The target is the delta subunit of ATP synthase from an Acidobacteriota bacterium, possibly just one domain of it. The site is a helical surface that mixes hydrophobic side chains with acidic ones, an arginine and a histidine. The binder is a nanobody, numbered sequentially along its chain rather than by an antibody scheme.

Target: MSIAIANRYARALADVVGAAGNYRAVLQELEDFALVWRESAELAAVFDSPAVALDSKIGLLDRILEHLGTSKTTSNFLRILARNYRLAELEGIRVAFRQAVNHRQGIVEVQVWSATDLPAEQRTTLAARFREVTGQPVELEFQADPALLGGVRARIESRVYDGSVRGHLDAIRERLAVR

Starting nanobody: EVQLVESGGGLVQAGDSLRLSCTASGRTSLYLMYAWFRQAPGKEREFVSVINLILGTTDYADSVRGRFSISADSAKNTVYLQMNSLKPEDTAVYYCAVIRSLSLERGRRPEEYDHWGQGTQVTVSS

Predicted structure:
Amino acid sequence: MSIAIANRYARALADVVGAAGNYRAVLQELEDFALVWRESAELAAVFDSPAVALDSKIGLLDRILEHLGTSKTTSNFLRILARNYRLAELEGIRVAFRQAVNHRQGIVEVQVWSATDLPAEQRTTLAARFREVTGQPVELEFQADPALLGGVRARIESRVYDGSVRGHLDAIRERLAVR
Amino acid sequence: EVQLVESGGGLVQAGDSLRLSCTASGRTSLYLMYAWFRQAPGKEREFVSVINLILGTTDYADSVRGRFSISADSAKNTVYLQMNSLKPEDTAVYYCAVIRSLSLERGRRPEEYDHWGQGTQVTVSS
Repeated sequence: MSIAIANRYARALADVVGAAGNYRAVLQELEDFALVWRESAELAAVFDSPAVALDSKIGLLDRILEHLGTSKTTSNFLRILARNYRLAELEGIRVAFRQAVNHRQGIVEVQVWSATDLPAEQRTTLAARFREVTGQPVELEFQADPALLGGVRARIESRVYDGSVRGHLDAIRERLAVR
Repeated sequence: EVQLVESGGGLVQAGDSLRLSCTASGRTSLYLMYAWFRQAPGKEREFVSVINLILGTTDYADSVRGRFSISADSAKNTVYLQMNSLKPEDTAVYYCAVIRSLSLERGRRPEEYDHWGQGTQVTVSS
């Protein structure tokens, strides 16, 4: 399944980058290449073609990576994906890698639903409240849900290593779900 | 963001040569192809030439093939259009544009381009 494959590649990259200590740069480099991939249908066609030798595909990839100024770590990873015919999975791998990085850095991902779009000031206030309650940095994803009659609903996607987060999540839920 | 500045336009006589430059600044690394388009008074913007920076491949409109040459200097973030054997029909405002695609076919279509320069005037007298 593409999710299981994405998680495997993401974990391997996170292990390599953790030794080097620069997750932020690798995240940006993957996003830049993912944009190029998404915007160029002919690139995907070349990588899918059995008429194009693997060495030629890698040569094309290397030219793009040089143009983008991509680091050695990210370039090696993208070459591994290309050799395994996984460049079409890059977006899923990028998302899984961001989640793995957040988990390792103790960044809590929070999904927030509200009846209407929240103003930027309210979004900032809510992020500060989640940071205060969790004791950790947070990343909030906001969505409108017209079915809500008012207030906000939040779900915390825990990717932390230990199970001690469960009690904190229950306390947060009680504070935010007051009617 | 990316900004494109064209230069090198002017008034020349038929048969003369002229070289246009397009210098890019800002977040240029995401753009894989540069093109030149031109627009004569009362006419629609038409394709002139495109260069693929990754493969070094080029394409030209039939009306300029053999007379115009597109090239790039990556160190200067600059793309050139060398225009030889100029004709009065080449009179137009010349625009530089950039796109994130590698497709030369997409590169011929003005609606595919993300960013445009303000243009430089080329006038060819008879």

All structures and binding outcomes here are computed predictions, not measurements. Every edit is to the nanobody and is made on the running best, initially the starting design.

The first step is I54L+L55Y, in CDR2. I54 lies against target R63, I64 and H67, with a backbone hydrogen bond to R63, while L55 only grazes target L60 and R63. The variant ranks worse. It has no reliable placement on the target, so its contacts cannot tell us which edit matters.

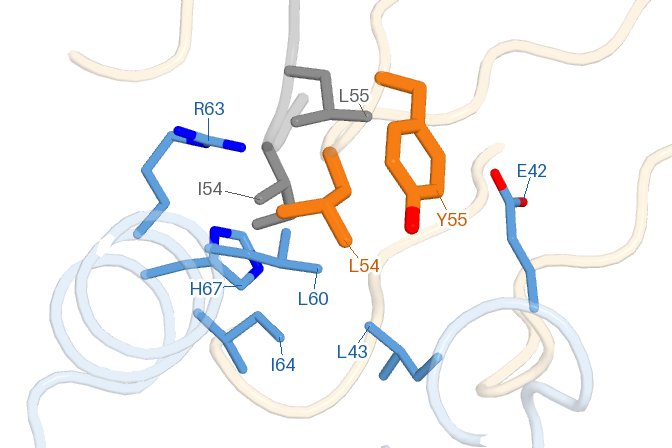
I54L+L55Y near target L60, R63, I64 and H67, with old side chains gray, new ones orange and target residues blue. Here and below, any dashes link polar atoms that lie close in one sampled model; the text follows the consensus of the predictions, so the two can differ.

Next comes L30F+S101V+L102I. L30, in CDR1, rests on target D32. In CDR3, S101 brushes target E39 and S40, and L102 brushes target S40, L43 and I64. Computed binding goes down, and the binding geometry is uncertain. The larger ring at 30 may be hard to accommodate here, though either CDR3 edit could contribute.

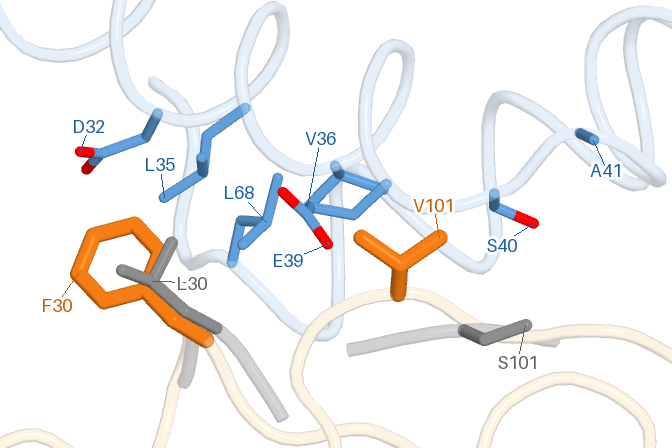
L30F+S101V near target D32, L35, V36, E39 and S40.

S29N+L30F+L102I repeats two of those edits and also replaces S29, which touches target L68 and makes a backbone hydrogen bond to target H67. This is predicted to be deleterious, again without a dependable pose. Leaving S101 alone is therefore not enough to rescue the shared pair in this combination.

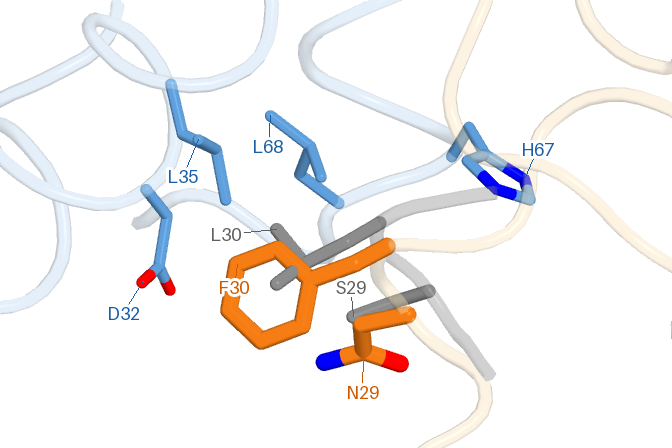
L30F+S29N near target D32, L35, H67 and L68.

In Y31R+L102K+S103G, Y31 has a backbone hydrogen bond to target H67, L102 has only glancing contacts, and S103 touches and hydrogen bonds to target E42. The design ranks worse and finds no convincing placement. Glycine removes a hydroxyl and lysine brings charge near hydrophobic target residues, both plausible costs.

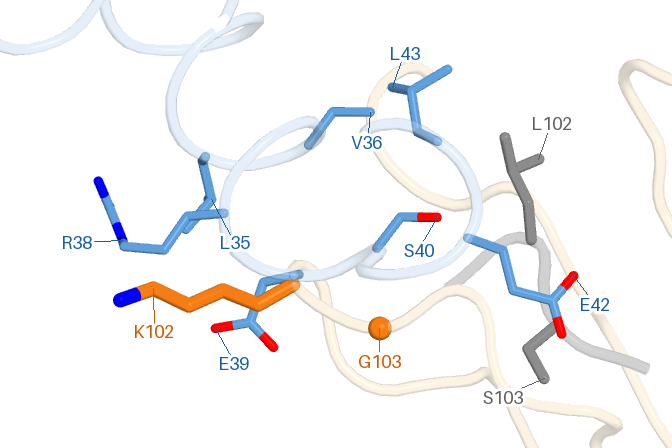
L102K+S103G near target E39, S40, E42 and L43.

S29F+L30Y+S103T enlarges residues that meet target H67 and L68, D32, and E42, respectively. Computed binding falls. No trustworthy pose emerges, so crowding by the neighbouring rings is only a guess.

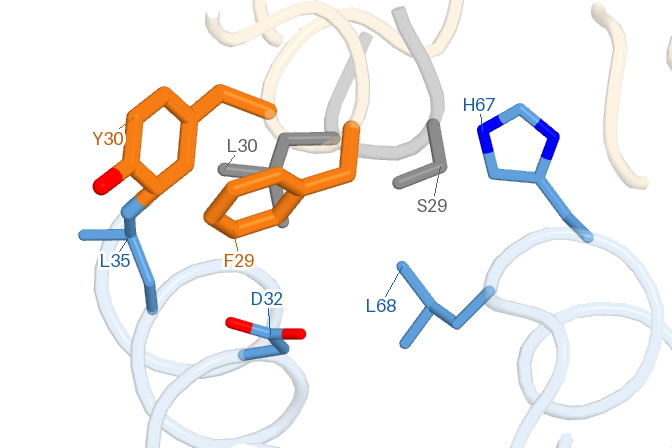
L30Y+S29F near target D32, L35, H67 and L68.

L32W+S101V changes two lightly engaged residues: binder L32 skims target V36 and H67, and S101 skims target E39 and S40. The pair is predicted to be deleterious. With the complex poorly defined, the two edits cannot be judged separately.

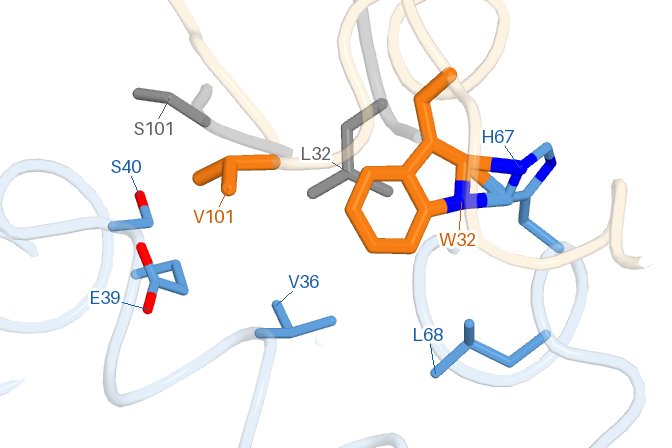
L32W+S101V near target V36, E39, S40 and H67.

I54L is now tried alone, at the residue lying against target R63, I64 and H67. It ranks worse, with no secure pose. Leucine has the same atoms as isoleucine but branches farther from the backbone, which suggests that shape matters here beyond hydrophobicity. This edit could also account for the first step's result.

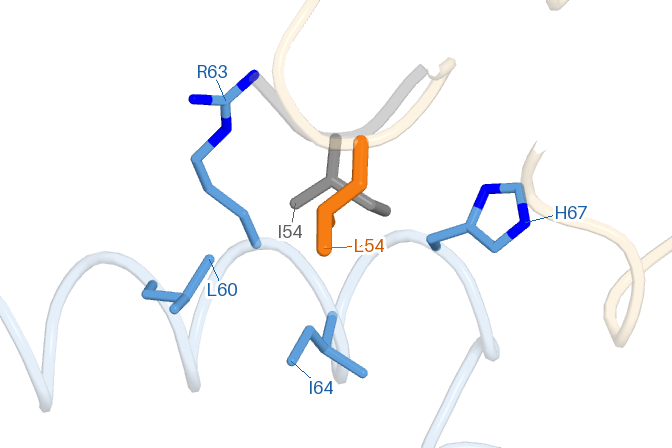
I54L near target L60, R63, I64 and H67.

S29E+L30N+Y31L rewrites the stretch of CDR1 that touches target D32 and L68 and hydrogen bonds to H67. Computed binding drops, and the placement is unresolved. A glutamate near target D32 might be repelled, and asparagine gives up hydrophobic surface, but neither effect is isolated.

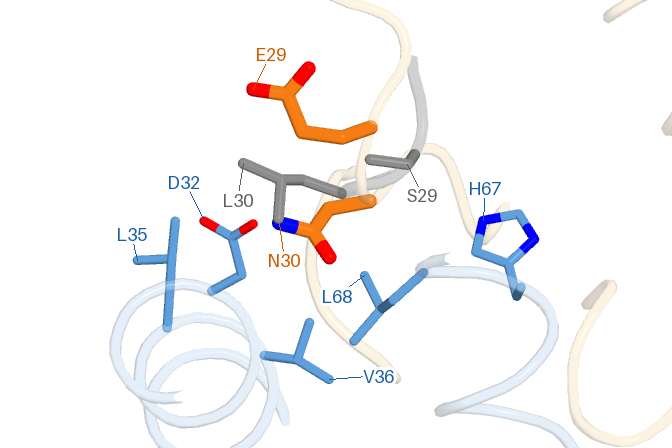
L30N+S29E near target D32, L35, H67 and L68.

S29N+L55Y+I99G spans all three loops. S29 meets target H67 and L68, L55 grazes target L60 and R63, and I99 has no persistent target contact. The combination is predicted to be beneficial and becomes the running best. N29 keeps the serine's contacts, G99 still has no steady partner, and Y55 now lies against target L60 and R63. In CDR3, R100 leaves target L35 and S103 leaves target E42. A tyrosine ring suits both a leucine and an arginine's long side chain, and glycine may let CDR3 resettle, but no single edit can be credited.

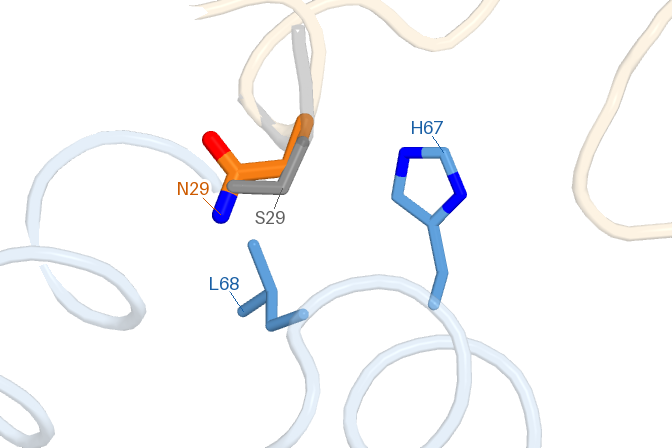
S29N near target H67 and L68.

I54L is tested on this new background, where I54 again contacts target R63, I64 and H67. Computed binding goes down sharply, and the pose becomes unreliable. The same direction in two backgrounds strengthens the case for isoleucine's shape.

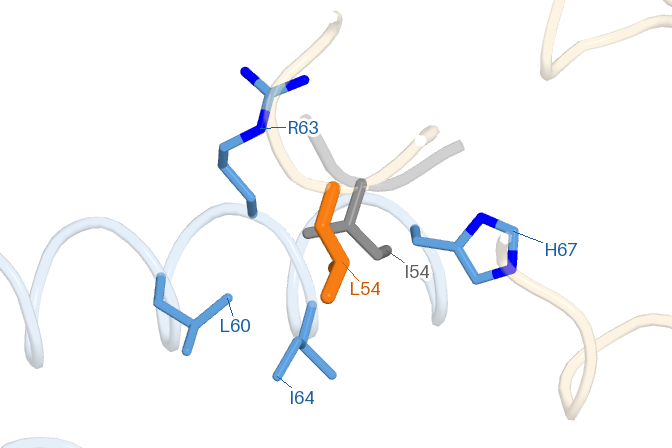
I54L near target L60, R63, I64 and H67.

L30F, on its own, replaces a leucine that now touches target D32 and L35. It ranks far worse and cannot be placed with confidence. With its present neighbours, position 30 appears not to accommodate the ring.

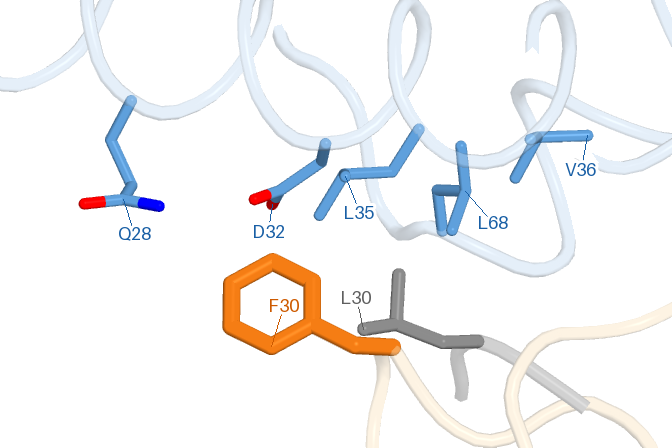
L30F near target D32, L35, V36 and L68.

L30F+L32W pairs that edit with a change at binder L32, which only brushes target S40 and H67. Computed binding goes up, and both edits join the running best. F30 reaches target V36 and L68 as well as D32 and L35, and W32 settles against target I64 and H67. Meanwhile N29 loses its contact with target L68, and R100 no longer rests on target E39. Adding W32 thus turns a costly F30 into part of a predicted gain, perhaps because the two rings together seat CDR1 on the hydrophobic patch. W32 is never tested alone, so its independent value is unknown.

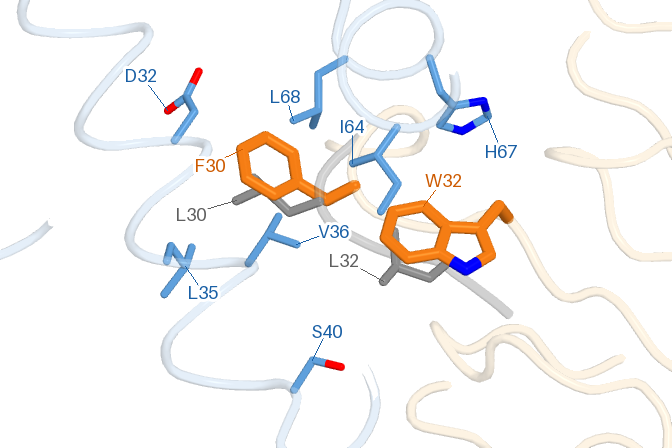
L30F+L32W near target L35, V36, I64, H67 and L68.

N29I+F30N alters N29, whose backbone hydrogen bonds to target H67, and F30, which covers target D32, L35, V36 and L68. This is predicted to be strongly deleterious. I29 touches target D32 and L68, but N30 retains only V36. W32 trades target I64 for V36, Y31 loses its hydrogen bond to target H67, and R106 comes away from target E42. A small polar residue probably cannot replace the ring's coverage, although I29 may share responsibility.

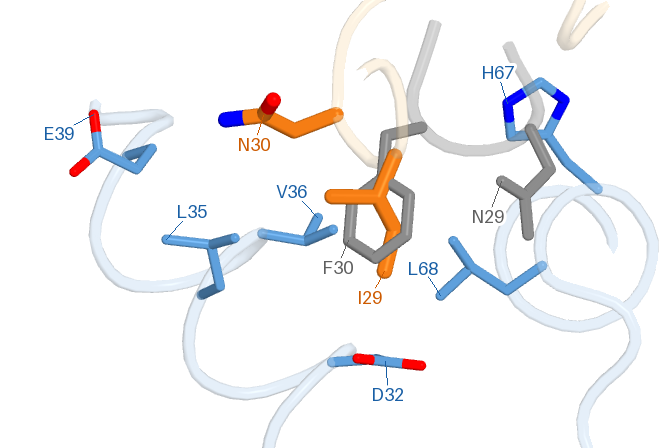
F30N+N29I near target D32, L35, V36, H67 and L68.

R27F+F30L+W32Y changes R27, which has no lasting target contact, along with F30 on the hydrophobic patch and W32 on target I64 and H67. The variant ranks far worse, with no clear binding arrangement. Shrinking both rings' positions may undo their joint fit, though the effect of F27 is unknown.

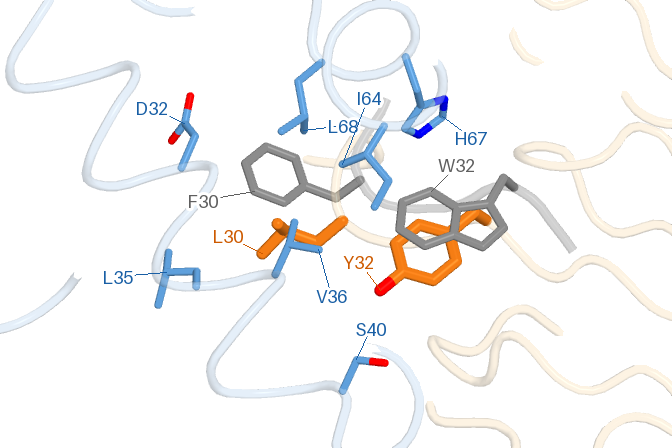
F30L+W32Y near target L35, V36, I64, H67 and L68.

R27K+I54M combines a conservative swap at that same unengaged position with a change at I54, which here touches target R63 and I64 and keeps its backbone hydrogen bond. Computed binding falls steeply, leaving no credible pose. Methionine is the likelier cause, since like leucine it lacks isoleucine's branch next to the backbone.

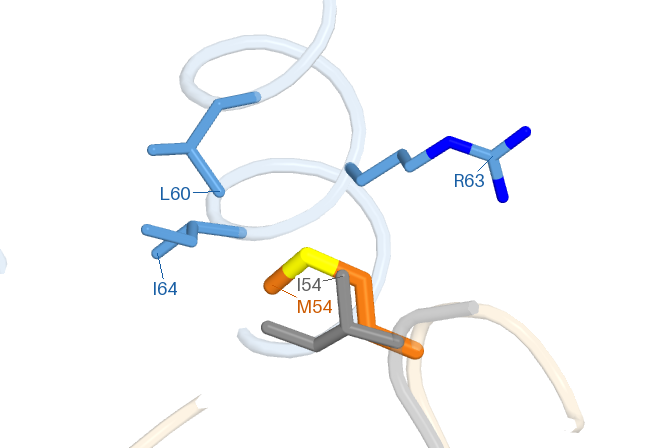
I54M near target L60, R63 and I64.

In L53F+L102Y, L53 rests on target H67, while L102 now lies against target E42, L43 and L60 and makes a backbone hydrogen bond to E42. The pair is predicted to be highly deleterious, and its placement is uncertain. Either ring may be too large for a space that leucine already fills.

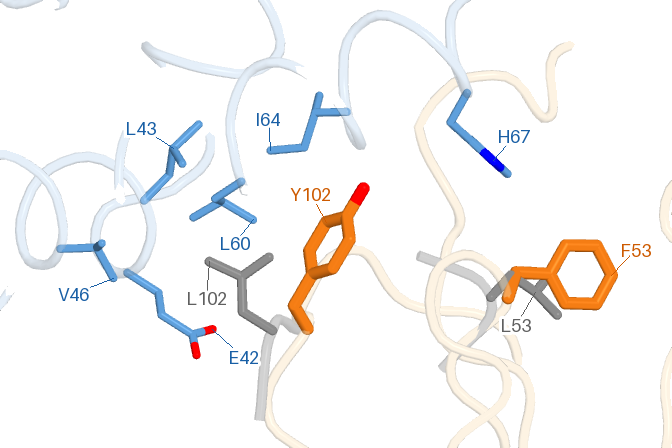
L102Y+L53F near target E42, L43, L60 and H67.

F30G+S101F removes the side chain covering target D32, L35, V36 and L68, and enlarges S101, which just grazes target E42. It ranks far worse, without a settled pose. Uncovering the patch is a likely cost, though F101 could add its own.

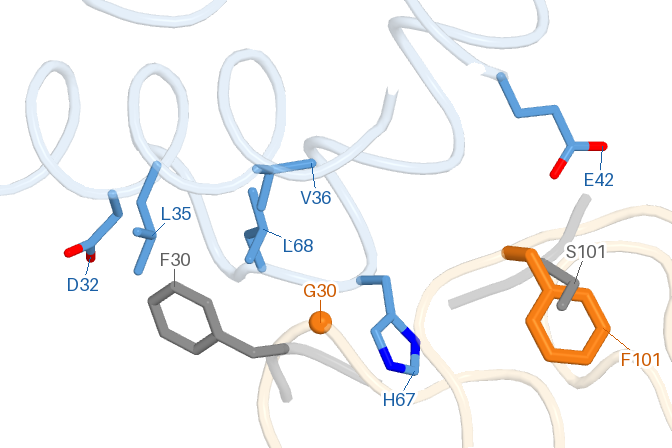
F30G+S101F near target D32, L35, V36, E42 and L68.

L102I, alone this time, reshapes the residue on target E42, L43 and L60. Computed binding goes up, making this the running best. I102 keeps the same partners and the backbone hydrogen bond. S103 regains a hydrogen bond to target E42, while N29 loses its backbone bond to target H67. Branching nearer the backbone may help position CDR3, but the contacts do not fully explain the gain. The earlier variants containing L102I also carried F30 without W32, which may have masked any benefit.

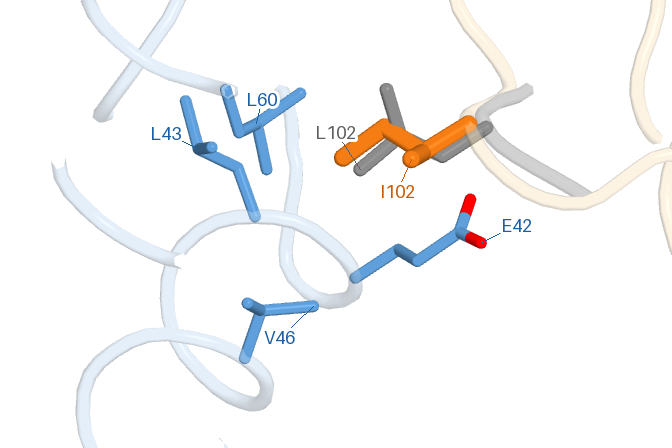
L102I near target E42, L43, V46 and L60.

The best design overall carries S29N+L30F+L32W+L55Y+I99G+L102I. It ranks far better than the start, and its predicted interface is moderately confident.

Final nanobody: EVQLVESGGGLVQAGDSLRLSCTASGRTNFYWMYAWFRQAPGKEREFVSVINLIYGTTDYADSVRGRFSISADSAKNTVYLQMNSLKPEDTAVYYCAVGRSISLERGRRPEEYDHWGQGTQVTVSS

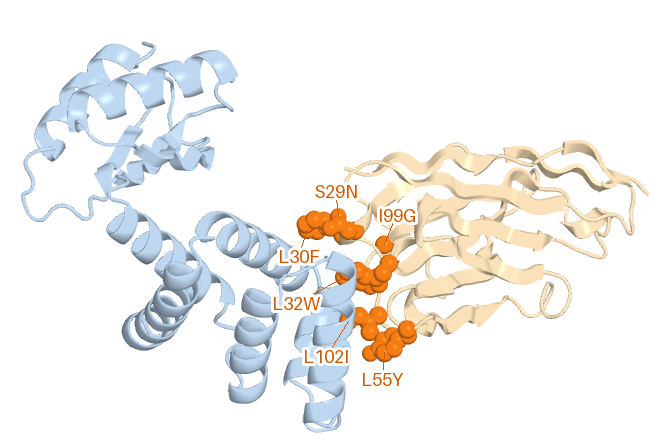
The final complex, with the target pale blue, the binder pale orange and side chains that differ from the start as orange spheres.

The predictions favor a binder that covers this target's hydrophobic surface with closely fitting side chains. In CDR1 they favor F30 over target L35, V36 and L68 together with W32 against target I64 and H67, while Y31 hydrogen bonds to H67 through its backbone and N29 to the backbone of target L68. In CDR2 they favor isoleucine at 54 on target R63 and H67, flanked in the best design by L53 and Y55. In CDR3 they favor isoleucine at 102 against target L43 and L60. Polar residues serve the acidic edge: R100 forms a salt bridge with target E39, R106 forms one with target E42, and S103 hydrogen bonds to E42. Binder E112 also sits near target E42, a possible repulsion that remains untested.

The predictions most clearly disfavor leucine at 54 and F30 without W32. With less certainty, because the edits came in groups, they also disfavor methionine at 54, small or polar residues at 30, lysine at 102, and rings at 53 or 102.